Scientist: The target is bacterial arsenate reductase: MTVSILHNPRCSKSRATLALLDEHDVKVDVILYLEDTPSVDELKSIISKLGIEAHELIRFNESVAGDLGIKTTDERSQQEWIELMVNNPILIERPVVISSDKAAIGRPPENVLDII

The starting binder is a nanobody, numbered sequentially along its chain: EVQLVESGGGVVQPGGSLRLSCAASGFTFSENFMSWVRQAPGKGPEWVSSILRREGQALYADSVKGRFTISRDNSKNTLYLQMNSLRPEDTALYYCARDPSSPSSDYFDYSSQGTLVTVSS

Computed backbone of the complex, before any changes:
Amino acid sequence: MTVSILHNPRCSKSRATLALLDEHDVKVDVILYLEDTPSVDELKSIISKLGIEAHELIRFNESVAGDLGIKTTDERSQQEWIELMVNNPILIERPVVISSDKAAIGRPPENVLDII
Amino acid sequence: EVQLVESGGGVVQPGGSLRLSCAASGFTFSENFMSWVRQAPGKGPEWVSSILRREGQALYADSVKGRFTISRDNSKNTLYLQMNSLRPEDTALYYCARDPSSPSSDYFDYSSQGTLVTVSS
């Protein structure tokens, strides 16, 4: 019934995904993650629901990634990647839609229809 | 064609109130969630608030929470922003924007003139 979305209002895919959920009458808890960043434990849970490795949630093309010197080939622990994202939330890929037991990245926005 | 026409701006003292309106035409207003965006002199655009099409679910930037209230009247194709407890930093040109679910655009769909809000003592 209710899902959460990690939302960035400046991102067209994030806005389109939120609009899509609204069109399907899904009740949405919107998390403006740049201002209200998930904790390490929350992000760990989201990554588990996504079924991916932590580094796969990172936006390596952000200027912050260049400033930090991180690359797709870096070998870090899951915990280290998650801490990087919590400390630098612009790195978190968006939008992410989270249900009680699943999550999906709205790229394209229609991906989220699989979990609602 | 899509038209969004803002009104209700003006000059007000700190602590004052204004109500902005946005008249929409050229699309099915009730099927789109809508947003307010503002641009202060010399700054880039800043998202202010959004309202989903279903019954008043609203989102606010931290800078305006508790002071601004977004609403819509689908029968009049009109979006509103009630601004209370205005501060000098709220001084900006305010635009309304449509947010369609289609992934056809990488930016806010706003091309109107906006309405100027000036908060000064």
């Amino acid at each position: 019934m209710t899902v959460s979305i990690l939302h960035n209002p400046r991102c067209s895919k994030s806005r389109a995904t939120l609009a899509l959920l609204d069109e399907h009458d899904v009740k949405v808890d919107v998390i403006l993650y740049l201002e209200d960043t998930p904790s390490v434990d929350e992000l760990k849970s989201i990554i588990s629901k996504l079924g991916i490795e932590a580094h796969e949630l990172i936006r390596f093309n952000e200027s912050v990634a260049g400033d930090l010197g991180i690359k797709t080939t870096d070998e870090r622990s899951q915990q280290e990647w998650i801490e990087l994202m919590v400390n630098n939330p612009i790195l978190i890929e968006r939008p992410v839609v989270i249900s009680s037991d699943k999550a999906a990245i709205g790229r394209p926005p229609e991906n989220v229809l699989d979990i609602i | 064609e899509v038209q969004l026409v803002e009104s209700g701006g003006g000059v007000v003292q700190p602590g004052g109130s204004l109500r902005l309106s946005c008249a929409a035409s050229g699309f099915t207003f009730s099927e789109n969630f809508m947003s307010w965006v503002r641009q202060a002199p010399g700054k880039g655009p800043e998202w202010v608030s959004s309202i989903l099409r279903r019954e008043g679910q609203a989102l606010y930037a931290d800078s305006v929470k508790g002071r601004f209230t977004i609403s819509r009247d689908n029968s009049k194709n009109t979006l509103y922003l009630q601004m209370n407890s205005l501060r000098p930093e709220d001084t900006a040109l305010y635009y309304c924007a449509r947010d369609p679910s289609s992934p056809s655009s990488d930016y806010f769909d706003y091309s109107s003139q906006g309405t100027l809000v000036t908060v000064s003592s």

Colleague: Every structure and outcome here comes from computation, not from an assay.

Scientist: What would you expect from changing the binder's F to N at position 33, R to K at 53 and S to R at 105? F33 rests on target R15, L18 and A19, R53 bonds to target D22, E23 and D25, and S105 has no steady contact.

Colleague: Expect weaker binding, likely. No reliable pose emerges, so lost aromatic packing and arginine hydrogen bonds are only possible causes.

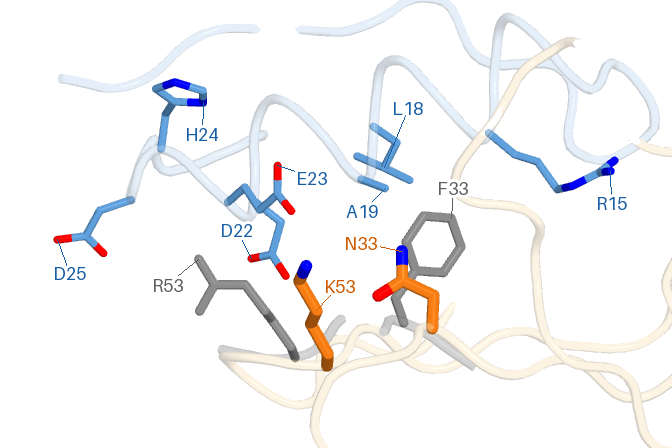
Binder R to K at 53 and F to N at 33 near target R15, L18 and D22, with old side chains gray, new ones orange and target residues blue. Dashes in these pictures mark polar contacts in a single prediction; the text counts only contacts that most of the models share.

Scientist: Any binding penalty from R to Q at position 53 and Q to Y at 57? R53 forms a salt bridge with target D25, and Q57 hydrogen-bonds to target V28's backbone.

Colleague: Yes, a predicted penalty, and the binder's placement is uncertain. Removing a positive charge beside an acidic patch may contribute.

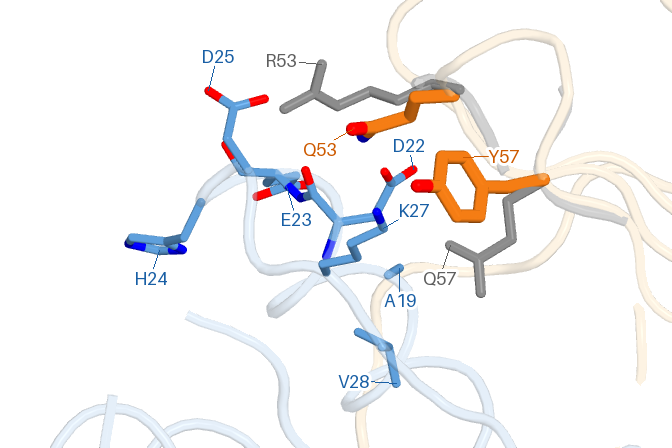
R to Q at 53 and Q to Y at 57, overlaid on the earlier pose, near target D22, D25 and V28.

Scientist: Gain, loss or wash for L to H at position 52, Q to Y at 57 and F to V at 108? L52 lies against target L18 and D22, Q57 bonds to target V28, and F108 has no regular partner.

Colleague: A predicted loss, with no dependable structure. Polar histidine may suit target L18 less well than leucine does.

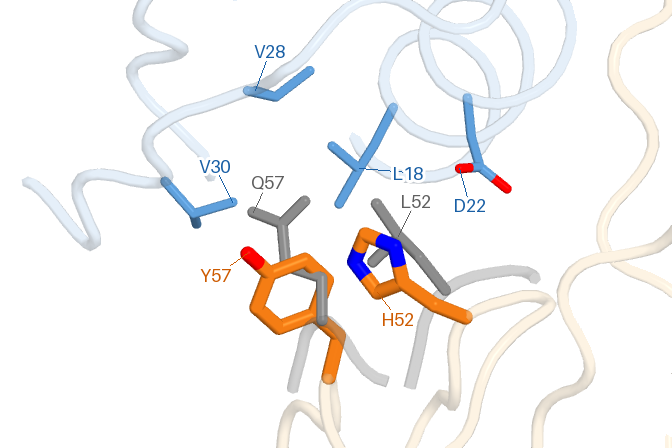
L to H at 52 and Q to Y at 57, near target L18, D22, V28 and V30.

Scientist: Does L to A at position 59 with D to Q at 99 raise, lower or preserve binding? L59 touches target V30, and D99 forms a salt bridge with target R15.

Colleague: It lowers predicted binding and leaves the pose unresolved. Alanine's shorter reach or glutamine's lack of charge could each matter.

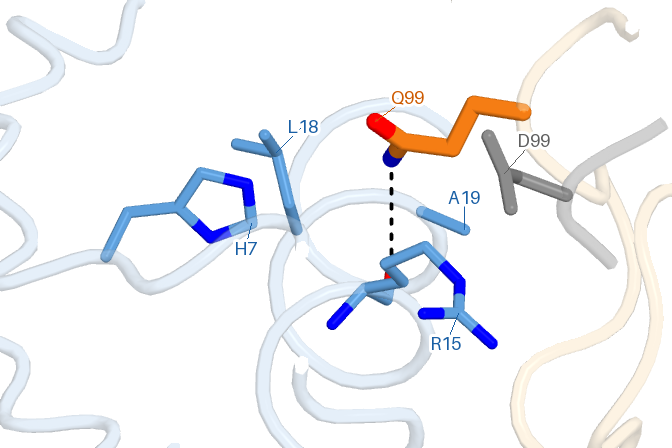
D to Q at 99, near target R15, L18 and A19.

Scientist: What about R to K at position 54, S to I at 101 and F to Y at 108? R54 bonds to target D25's backbone, S101 touches target A19 and L20 and bonds to E23, and F108 lacks a steady contact.

Colleague: Expect weaker binding. The new contacts are uncertain, though losing serine's hydroxyl beside target E23 is one plausible cost.

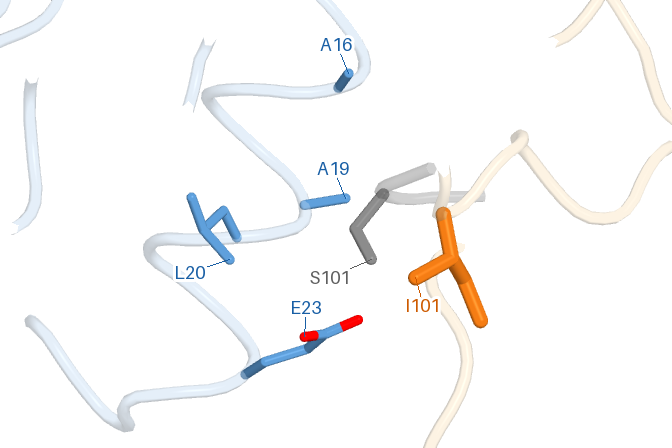
S to I at 101, near target A19, L20 and E23.

Scientist: Any penalty from L to N at position 52, R to K at 53 and S to D at 101? The old residues meet target L18, the D22 to D25 stretch, and E23, respectively.

Colleague: Yes, one is predicted, with no trustworthy pose. Aspartate might repel target E23, but the other changes could matter as much.

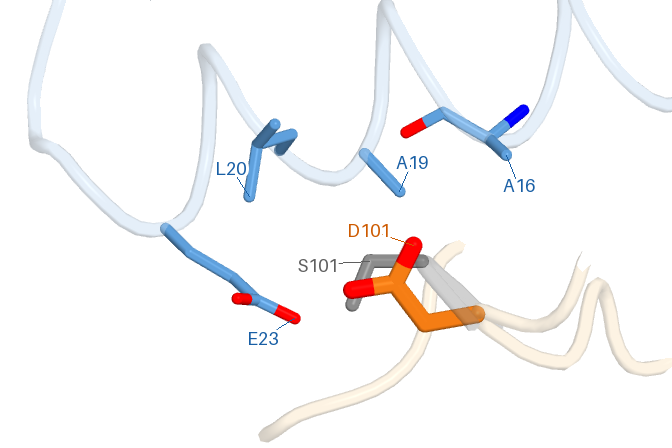
S to D at 101, overlaid on the earlier pose, near target L20 and E23.

Scientist: Still on the starting design, is P to T at position 100 with D to N at 106 a gain, loss or wash? P100 grazes target A16 and A19, while D106 has no steady partner.

Colleague: A large predicted gain, making this the best design so far, and both changes carry forward. T100 brushes target A16, A19 and E23, and N106 finds no lasting contact. That hardly explains the gain, but replacing proline may let the loop settle better.

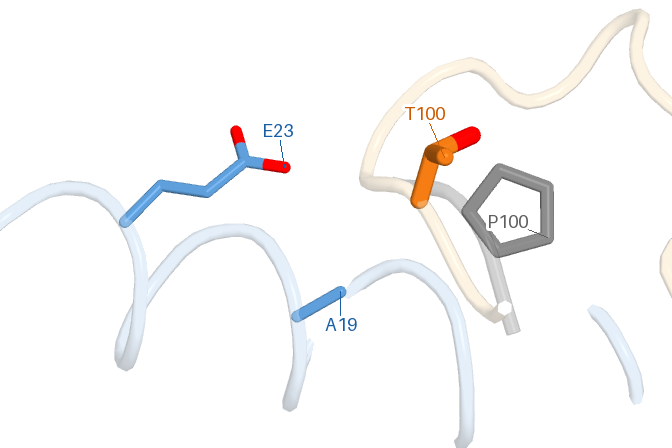
P to T at 100, near target A19 and E23.

Scientist: What would you expect from Q to D at position 57 and S to Y at 101? Q57 now skims target V28 and V30, while S101 touches target L20 and bonds to E23.

Colleague: Expect weaker binding. D57 has no steady contact, and binder R54 comes off target D25. Y101 reaches target A16, L20, P109 and E110, hydrogen-bonding to E110, but keeps only the backbone bond to E23. The additions apparently don't cover the losses.

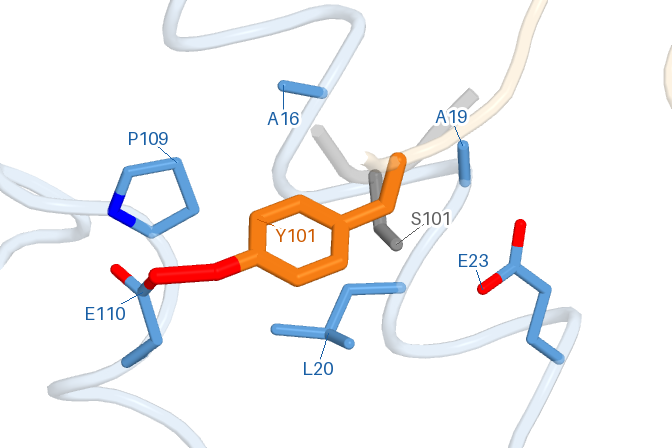
S to Y at 101, near target L20, E23, P109 and E110.

Scientist: Any penalty from F to N at position 33 with R to K at 53? Here F33 covers target L18 and A19, and R53 pairs with target D22 and D25.

Colleague: Yes, a computed penalty, and the pose shifts. N33 only grazes target L18 and D22, and K53 touches D22 without arginine's bonds. Binder W47 and Y107 pick up target R10 and A16, but binder L52 leaves D22 and binder D99 loses its salt bridge. One or both original residues probably help orient the binder.

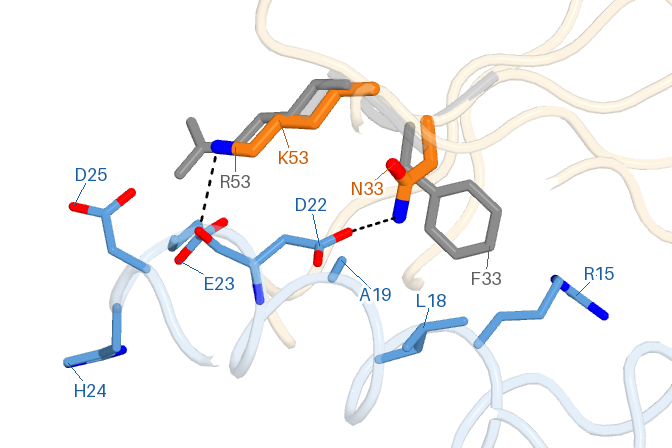
R to K at 53 and F to N at 33, near target L18, D22 and D25.

Scientist: Quick check on F to Y at position 33, the ring over target L18 and A19: gain, loss or wash?

Colleague: A predicted wash, so F33 stays. Tyrosine keeps both contacts, suggesting that the shared ring is what matters.

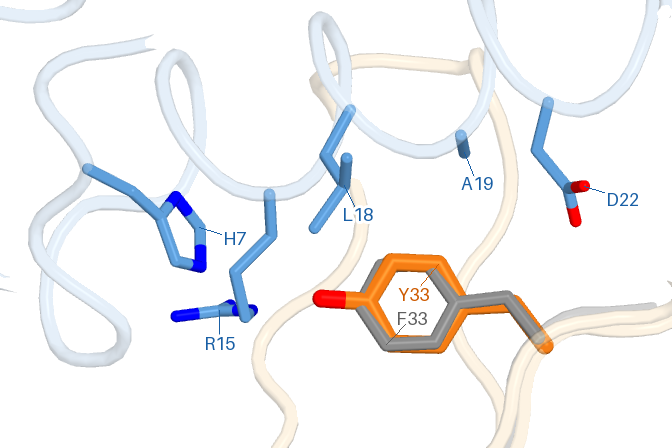
F to Y at 33, near target R15, L18 and A19.

Scientist: Does L to G at position 52, which sits against target L18 and D22, raise, lower or preserve binding?

Colleague: It lowers predicted binding sharply, and no reliable pose remains. Glycine has no side chain, so it probably leaves a gap against the target helix.

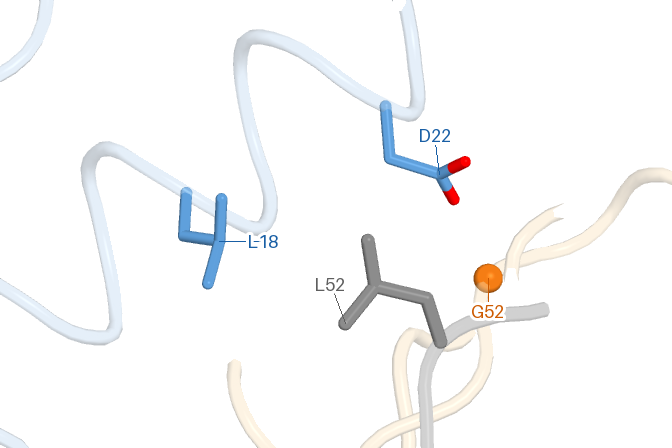
L to G at 52, near target L18 and D22.

Scientist: What do you expect from R to H at position 53, R to K at 54 and L to W at 59? R53 bonds to target D22, E23 and D25, R54 touches target D25, and L59 meets target V30.

Colleague: Expect much weaker binding, with the placement unclear. Histidine is shorter than arginine and mostly neutral, and tryptophan may crowd target V30, but the effects can't be separated.

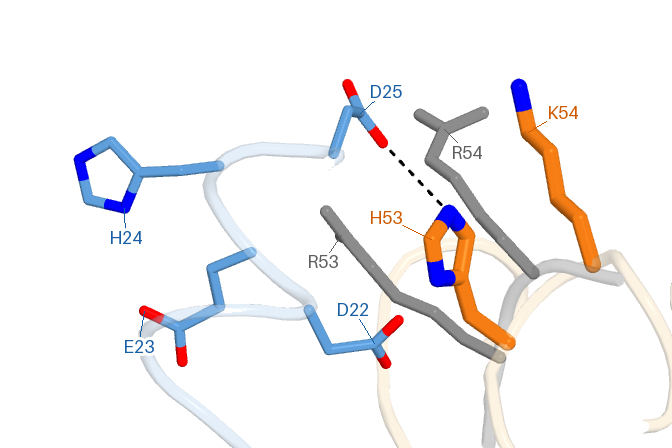
R to H at 53 and R to K at 54, near target D22, E23 and D25.

Scientist: Any penalty from Y to R at position 107, which just brushes target R15?

Colleague: None predicted, and no bonus either, so Y107 stays. R107 has no steady contact, and binder R54 slips off target D25. Those contacts seem to contribute little here.

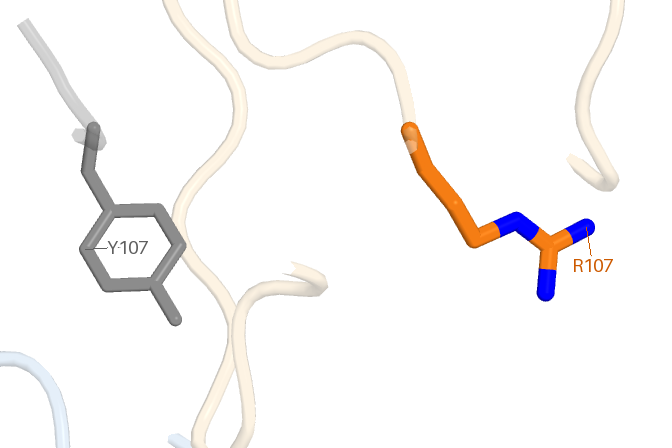
Y to R at 107, with the old binder overlaid on the new pose.

Scientist: Gain, loss or wash for P to A at position 103, which lightly touches target P109?

Colleague: A predicted gain, and it carries forward. A103 has no steady contact, and binder R53 loses its packing against target E23, so contacts don't explain it. A freer loop backbone might.

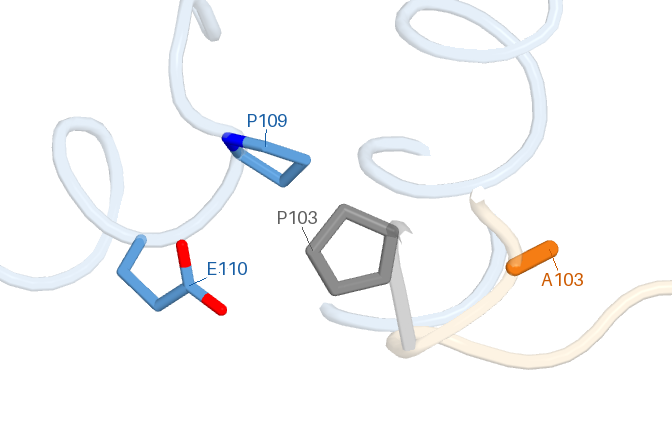
P to A at 103, near target P109 and E110.

Scientist: Does N to D at position 106, now grazing target R15, raise, lower or preserve binding?

Colleague: It preserves predicted binding, and N106 stays. D106 grazes the same residue. Since undoing this change matters little, T100 probably supplies the earlier gain.

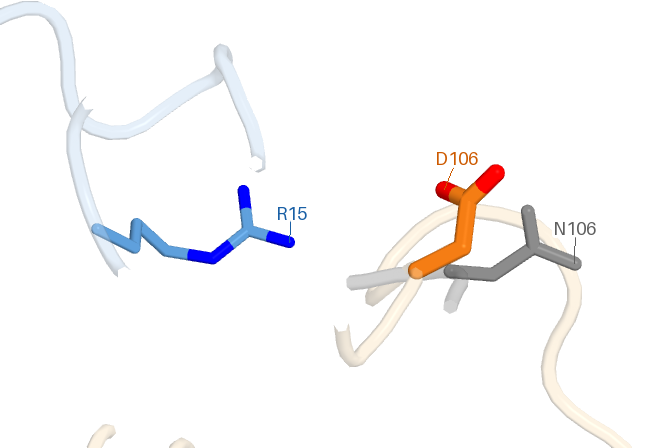
N to D at 106, near target R15.

Scientist: What would you expect from F to Y at position 33 with T to P at 100? F33 contacts target R15, L18 and A19, and T100 skims target A16, A19 and E23.

Colleague: Expect much weaker binding. Y33 bonds to target R15's backbone but leaves L18, and P100 grazes only target A16. Binder R53 regains packing against target E23, while binder S101 loses its backbone bond there. Tyrosine alone is neutral in an earlier variant, so proline constraining the loop is the likelier cause.

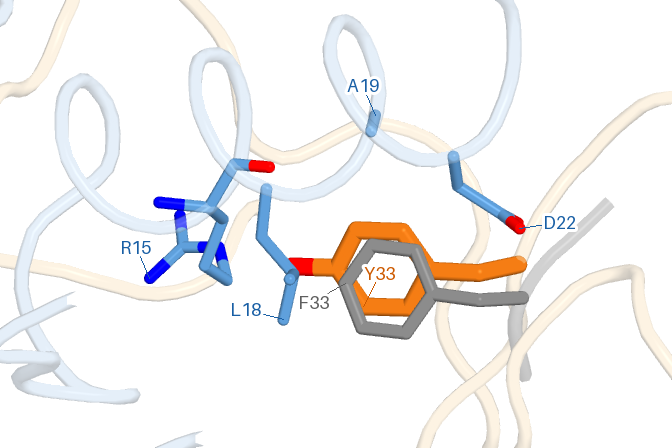
F to Y at 33, near target R15, L18, A19 and D22.

Scientist: Any penalty from R to V at position 54, S to R at 105 and Y to F at 107? R54 grazes target D25, S105 brushes target S12 and R15, and Y107 leans on target R15.

Colleague: None; it's a predicted bonus, and all three are kept. V54 nestles against target D22, D25 and K27, with a backbone bond to D22. R105 makes a backbone bond to target R15, and F107 covers target P9, R10 and R15. Binder E55 gains a salt bridge with target K27, though binder R53 loses packing against D22. Broader packing may explain it, but no single change can take the credit.

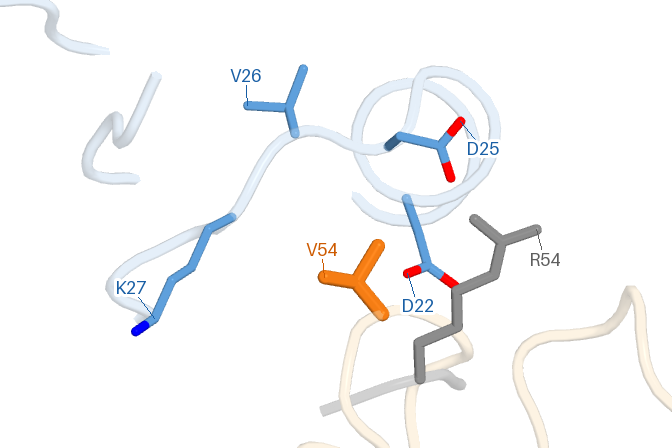
R to V at 54, near target D22, D25 and K27.

Scientist: Which design is best overall?

Colleague: That one, which has a confidently modelled interface and is predicted to bind far better than the start: EVQLVESGGGVVQPGGSLRLSCAASGFTFSENFMSWVRQAPGKGPEWVSSILRVEGQALYADSVKGRFTISRDNSKNTLYLQMNSLRPEDTALYYCARDTSSASRNFFDYSSQGTLVTVSS

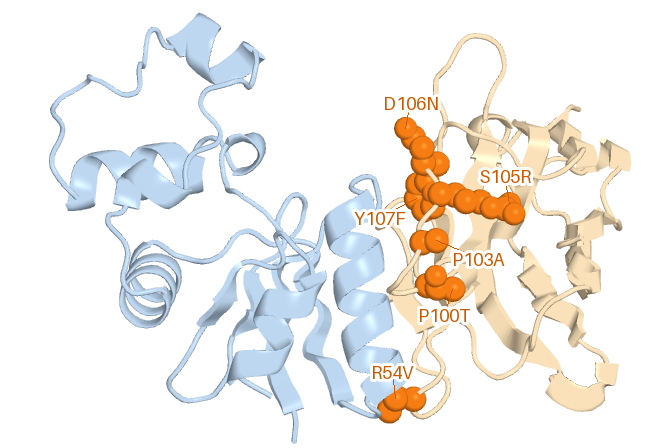
The final complex, with the target pale blue, the binder pale orange and side chains that differ from the start as orange spheres.

Scientist: So what does this target want from a binder?

Colleague: The predictions favor nonpolar packing on the target helix around L18 and A19, from an aromatic ring at binder position 33 and leucine at 52. Matching charges flank it, with binder D99 against target R15 and binder R53 at the acidic D22, E23 and D25 patch. They also favor serine at 101 to bond with target E23, in a loop with threonine at 100 and alanine at 103.

At the edges, binder W47, Q57 and L59 meet target P9, V28 and V30, respectively, and binder V54, R105 and F107 are favored as a group. Avoid glycine at 52 and proline at 100 or 103. Replacing binder R53, Q57, L59, D99 or S101 also looks risky, though that evidence comes only from combined changes.